Biochemist: The target is the cyclophilin-type PPIase domain of peptidyl-prolyl cis-trans isomerase-like 4 from Neurospora crassa.

Its sequence is: MSVLLETSAGDIVIDLLVDYAPKMCENFLKLCKVKYYNFSPIHSIQKSFSFQTGDPLGPLSSESDGGQSIWGLLSGDPSEKTFPALFHPKLKHLERGTVSMATVPHPSDPDTRLAGSQFIVTLGDNTDYLDGKAAIFGKVVEGFDVLEKINDAIVDERGHPLVDIRIKHTVI

The starting minibinder is: MEERIIHLLALADFTREQRVRHIKQQAKAHGVELTDEEINRLLDDPDSPSEKIDPTPGKLHIRIIVRR

Co-folded model of the target and the binder:
Amino acid sequence: MSVLLETSAGDIVIDLLVDYAPKMCENFLKLCKVKYYNFSPIHSIQKSFSFQTGDPLGPLSSESDGGQSIWGLLSGDPSEKTFPALFHPKLKHLERGTVSMATVPHPSDPDTRLAGSQFIVTLGDNTDYLDGKAAIFGKVVEGFDVLEKINDAIVDERGHPLVDIRIKHTVI
Amino acid sequence: MEERIIHLLALADFTREQRVRHIKQQAKAHGVELTDEEINRLLDDPDSPSEKIDPTPGKLHIRIIVRR
Repeated sequence: MSVLLETSAGDIVIDLLVDYAPKMCENFLKLCKVKYYNFSPIHSIQKSFSFQTGDPLGPLSSESDGGQSIWGLLSGDPSEKTFPALFHPKLKHLERGTVSMATVPHPSDPDTRLAGSQFIVTLGDNTDYLDGKAAIFGKVVEGFDVLEKINDAIVDERGHPLVDIRIKHTVI
Repeated sequence: MEERIIHLLALADFTREQRVRHIKQQAKAHGVELTDEEINRLLDDPDSPSEKIDPTPGKLHIRIIVRR
């Protein structure tokens, strides 16, 4: 199963690792299907490391809630805005183009990390210090030239690109 | 003397070893080679700032100042 990520910098094709990360892939696909990511900014770029996106309003908007899972979006229940991420032991951040959910630690259970809608794409190899911290669910299979354009973007001190870069549309 | 400021968004719960590797890789990406000892001196400096300016919870903004 693949998703086309149409960005203002070009197109990226992501192959979803459904067998390894079924719940995160379901979340991502359903969020794509309801156009939740449309016009989301690529709000953080760190050269040769990763870019981060998936907050529809962007972190600079005072109205941003940081994004939420498909289950929170559909139910309206604040307790469902996040869900426990799965860290499959065979998935490692080795090659650029590894696609992972951004996570935060559960406030009361240190063995659990929570995902919502935000995700990262690695822009460099050997980012294995992300293992156990960002939850892999996909890989880029086309659009590595676009990854290089994003990698070369001029950013401010917070990693925000000076020339706006956005997800325009997601296509299943 | 020339200062080079490199801004990093690191996870708040990186282990020390993960943080050193992240800093080393990021410095290299900006043309600065740092040794583990130099990085550890930067992290042990009581004047090193640590800020959560990224709206993503659990991240730290780390500022690296390199003087030559």

Structural biologist: Everything said here about structures and binding comes from computational prediction rather than measurement.

Biochemist: What happens in the first step, with Arg21Lys, Thr56Gly and Lys59Arg in the binder?

Structural biologist: The combination is predicted to be neutral. In the binder's first helix, Lys21 keeps arginine's salt bridge to target Asp128 and its packing against target Tyr129. On the third strand, Arg59 retains a hydrogen bond to target Gln52 and adds one to Ser44, while loop position 56 has no lasting contact either way. Exchanging one positive side chain for another plausibly preserves the chemistry. The starting design remains the reference, the best so far, on which each step builds.

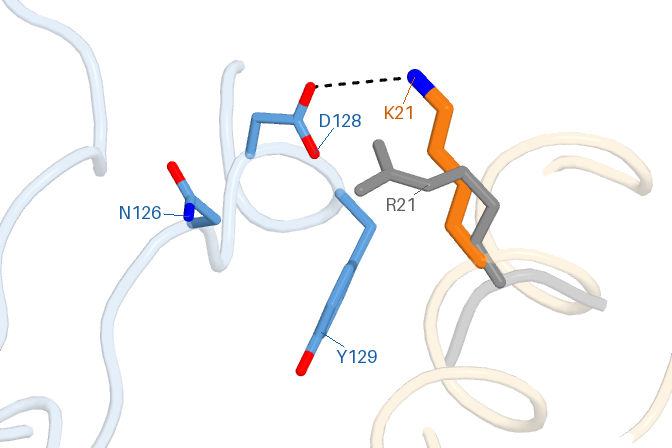
Arg21Lys, with the old side chain in gray, the new one in orange, and target Asn126, Asp128 and Tyr129 in blue. Each close-up shows one of several predicted models, with close polar atoms joined by dashes; the description keeps to bonds found in a majority of the models.

Biochemist: What about Gln18Trp, Arg21His and Pro55Phe?

Structural biologist: Computed binding goes down, so the reference stays. Binder Gln18 and Arg21 originally lie against target Tyr129, while Pro55, in a loop, has no stable partner. The variant cannot be placed reliably on the target. Mostly uncharged histidine may forfeit the salt bridge to target Asp128, but the bulky aromatic replacements could also be responsible.

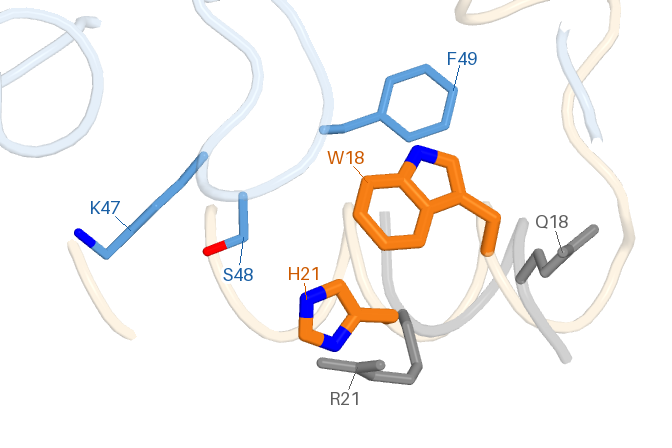
Gln18Trp and Arg21His, with the old binder overlaid on the new pose, near target Lys47, Ser48 and Phe49.

Biochemist: And Gln25Lys alone?

Structural biologist: By the model, it is probably less likely to bind, and it is dropped. Gln25, in the first helix, hydrogen-bonds to target Tyr129 and the backbone of Asp125. An amide can donate and accept hydrogen bonds, whereas the longer, charged lysine only donates. That may matter, though the new arrangement is too uncertain to tell.

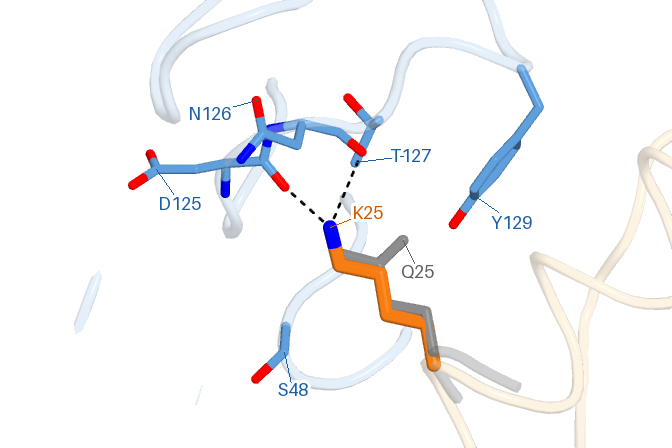
Gln25Lys with target Ser48, Asp125, Asn126, Thr127 and Tyr129.

Biochemist: How does His22Leu fare?

Structural biologist: It is predicted to be deleterious and is not kept. From the same helix, His22 rests against target Phe49 and Tyr129. Leucine's contacts are unresolved, but a flat, polar ring may suit those aromatic neighbors better than a branched hydrocarbon.

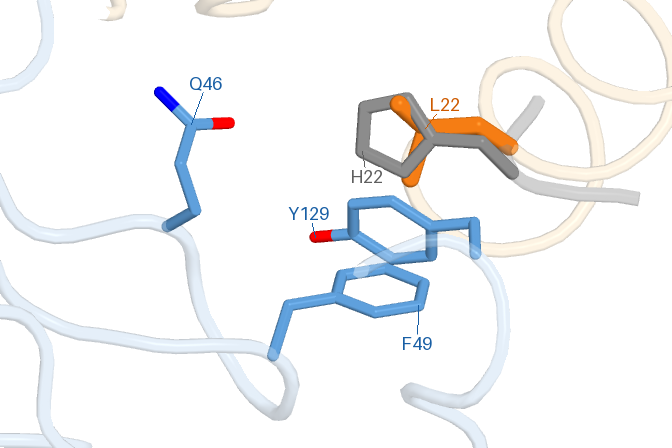
His22Leu with target Gln46, Phe49 and Tyr129.

Biochemist: What does Thr56Ser do?

Structural biologist: Computed binding stays about level, leaving the reference in place. This loop threonine has no persistent target contact, so losing its methyl group may cost little. The variant's position on the target is uncertain, however.

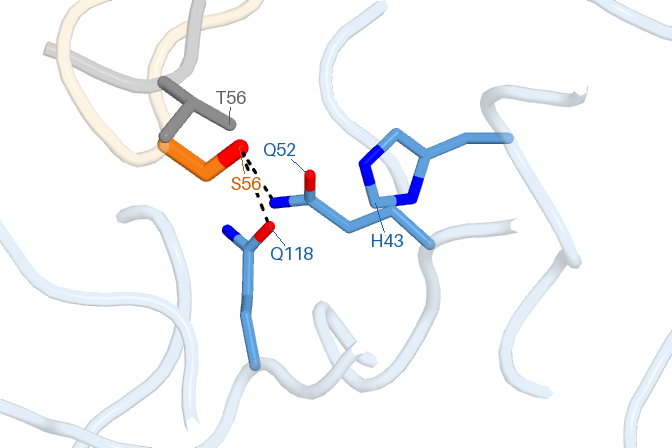
Thr56Ser with target His43, Gln52 and Gln118.

Biochemist: What comes of Gln26Tyr?

Structural biologist: The prediction is neutral, and glutamine stays. In the first helix, it hydrogen-bonds to the backbone of target Lys47. There is no dependable structure for the tyrosine complex, so contacts cannot explain the tolerance.

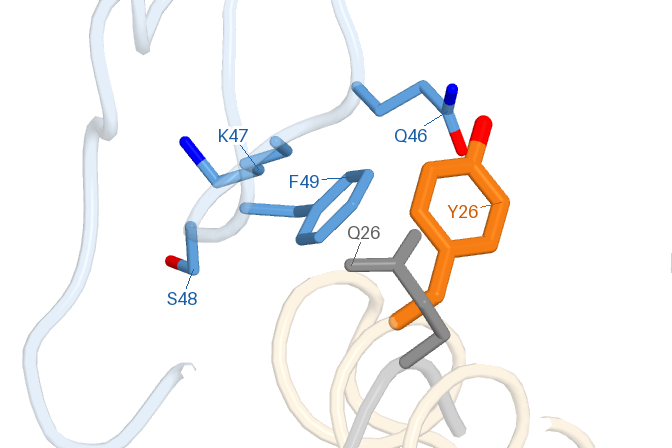
Gln26Tyr with target Gln46, Lys47, Ser48 and Phe49.

Biochemist: And Gln18Glu?

Structural biologist: Computed binding goes up, and this becomes the reference. Glutamate keeps glutamine's shape and its contact with target Tyr129, while adding a salt bridge to target Lys133. Binder Asp13 gives up its own salt bridge and backbone hydrogen bond to that lysine. Binder His22 gains a hydrogen bond to target Tyr129, and binder Gln25 loses its bond to target Asp125. I infer that the helix is a favorable place from which to offer that lysine a negative charge.

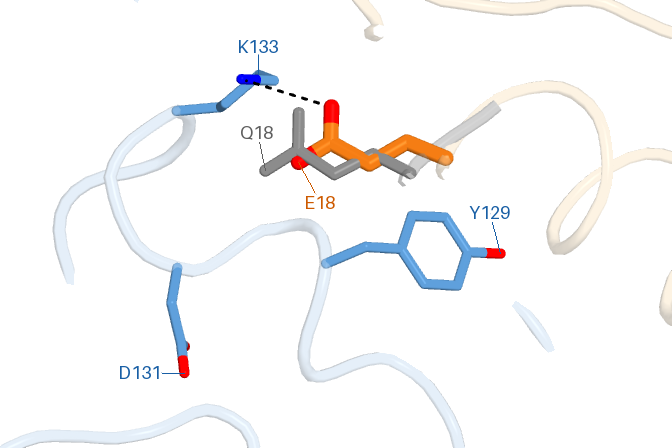
Gln18Glu with target Tyr129, Asp131 and Lys133.

Biochemist: With Glu18 in place, what about Gln25Asn, Glu51Met and Ile53Asp?

Structural biologist: This design is far more likely to bind, by the model, and all three replacements enter the reference. Beforehand, binder Gln25 hydrogen-bonds to target Tyr129 and the backbone of Asn126. The shorter Asn25 bonds to target Asn126, as binder Arg21 now does too. Positions 51 and 53, on the second strand, have no sustained target contact before or after. A shorter amide may fit better, or the strand changes may act through the binder's fold, but their contributions cannot be separated.

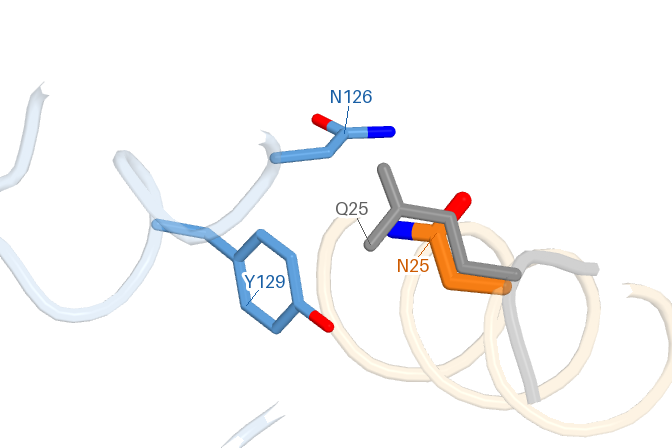
Gln25Asn with target Asn126 and Tyr129.

Biochemist: What is the effect of Glu33Asp?

Structural biologist: It is predicted to be neutral and is not carried forward. Neither side chain engages the target from this loop, and the charge is conserved. Elsewhere, hydrogen bonds come and go with no evident net effect.

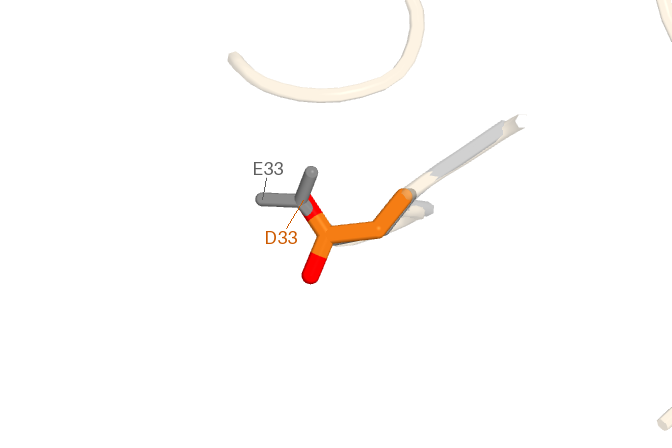
Glu33Asp, with no target residue close enough to be drawn.

Biochemist: How does Gln26Tyr behave on this reference?

Structural biologist: The design is about as likely to bind, by the model, so the reference holds. Tyrosine exchanges the hydrogen bond to target Lys47's backbone for packing against Gln46 and Lys47, and binder His30 also meets that lysine. The added surface may roughly repay the lost bond.

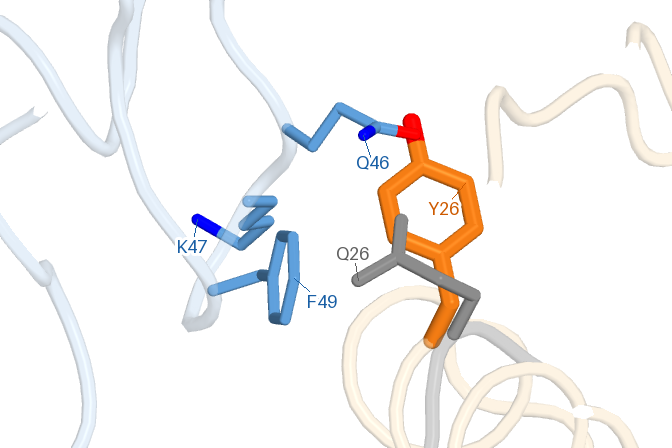
Gln26Tyr with target Gln46, Lys47 and Phe49.

Biochemist: And Asp13Phe?

Structural biologist: Computed binding goes down sharply, so aspartate stays. From its loop, Asp13 forms a salt bridge with target Arg113 and touches target Lys133. Phenylalanine touches both but cannot pair with either charge, a likely reason for the drop. The binder also loses Leu9's backbone hydrogen bond to target Gln46, Leu11's contact with target Lys133 and Lys59's bond to target Gln52. New contacts elsewhere apparently do not compensate.

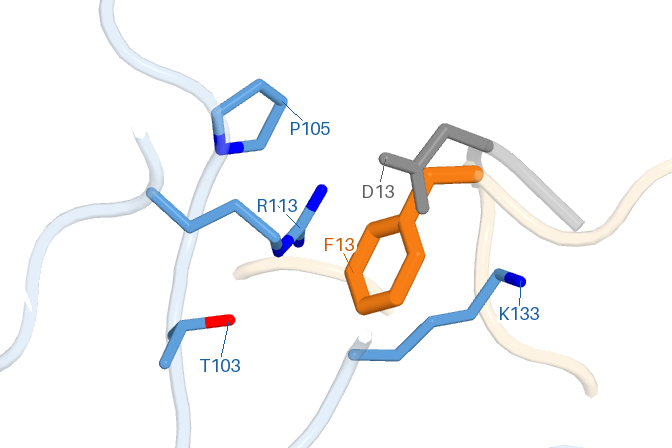
Asp13Phe with target Thr103, Pro105, Arg113 and Lys133.

Biochemist: What does His7Asn do?

Structural biologist: This replacement is predicted to be beneficial and joins the reference. On the binder's first strand, histidine and asparagine both sit against target Glu157. The smaller polar side chain may be easier to accommodate, but the unchanged contacts do not explain the gain.

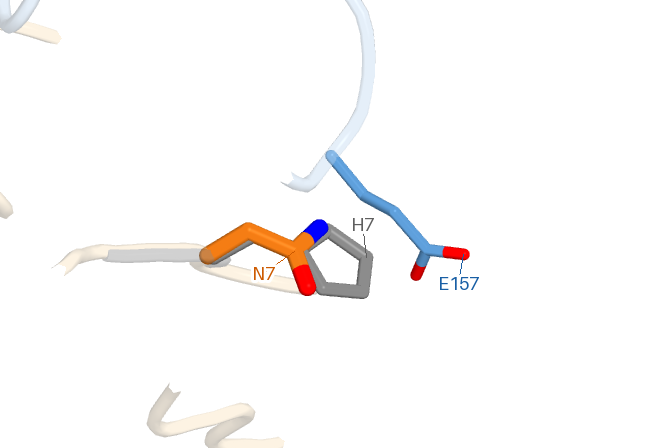
His7Asn with target Glu157.

Biochemist: What about Gln26Tyr now that the binder carries Asn7?

Structural biologist: Here it is predicted to be deleterious, and it is set aside. Tyrosine again trades the hydrogen bond for packing against target Gln46 and Lys47. This time, binder Leu9 also loses its packing with target Gln46, and binder His61 loses its bond to the backbone of target Glu157 and its contact with Arg158. Those losses may outweigh the packing gained, suggesting that a replacement's cost depends on the rest of the binder.

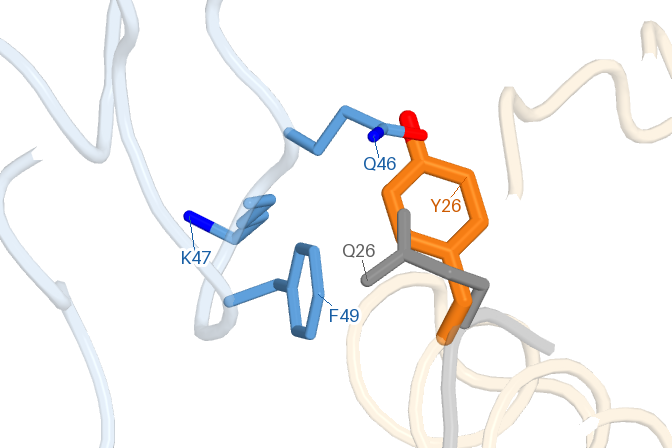
Gln26Tyr with target Gln46, Lys47 and Phe49.

Biochemist: And the step combining Asp47Asn, Asp54Tyr and Thr56Gly?

Structural biologist: The model makes that design less likely to bind, so none is kept. All three sit in binder loops. Asp54 has a salt bridge to target Arg158, whereas tyrosine lies against target Pro59 and Arg158 and hydrogen-bonds to His160. Gly56 loses threonine's glancing contacts with target His43, Gln52, Pro59 and Gln118, while position 47 has no regular partner either way. The lost charge pair is a plausible cause, though glycine's flexibility could contribute, and no replacement is tested alone.

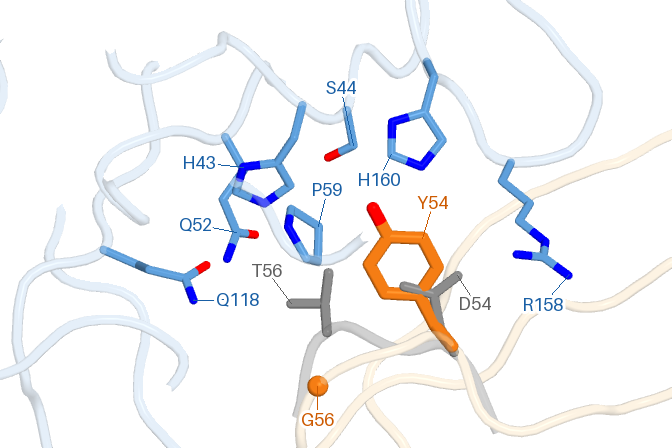
Asp54Tyr and Thr56Gly with target His43, Ser44, Gln52, Pro59, Gln118, Arg158 and His160.

Biochemist: Which design is best overall?

Structural biologist: The one carrying His7Asn, Gln18Glu, Gln25Asn, Glu51Met and Ile53Asp. Its computed binding is far above that of the start, and its interface is predicted with confidence.

Its sequence is: MEERIINLLALADFTREERVRHIKNQAKAHGVELTDEEINRLLDDPDSPSMKDDPTPGKLHIRIIVRR

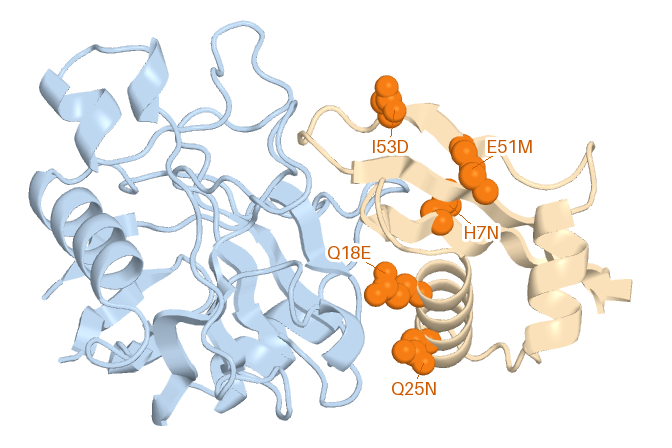
The final complex, with the target in pale blue, the binder in pale orange, and side chains that differ from the start as orange spheres.

Biochemist: So what does this target want from a binder?

Structural biologist: The predictions favor complementary charges: binder Asp13, Glu18 and Asp54 opposite target Arg113, Lys133 and Arg158, respectively, and arginine or perhaps lysine at binder position 21 opposite target Asp128. They surround target Tyr129 with binder Phe14, Arg21 and His22, whose ring also meets target Phe49. They favor amides at binder positions 7, 25 and 26: asparagine beside target Glu157, asparagine bonding to target Asn126 and Tyr129, and glutamine reaching target Lys47's backbone. Support for binder Asn25 comes only from a combined step. On the binder's strands, hydrophobic Leu9 and Leu11 meet target Gln46 and Lys133, while binder Lys59 and His61 supply hydrogen bonds.

The predictions argue against phenylalanine at binder position 13, leucine at 22 and probably lysine at 25, and against the combinations that remove the charge at 21 or 54. Tyrosine at 26 is neutral at best. In these models, trading a salt bridge or hydrogen bond for aromatic bulk brings no gain.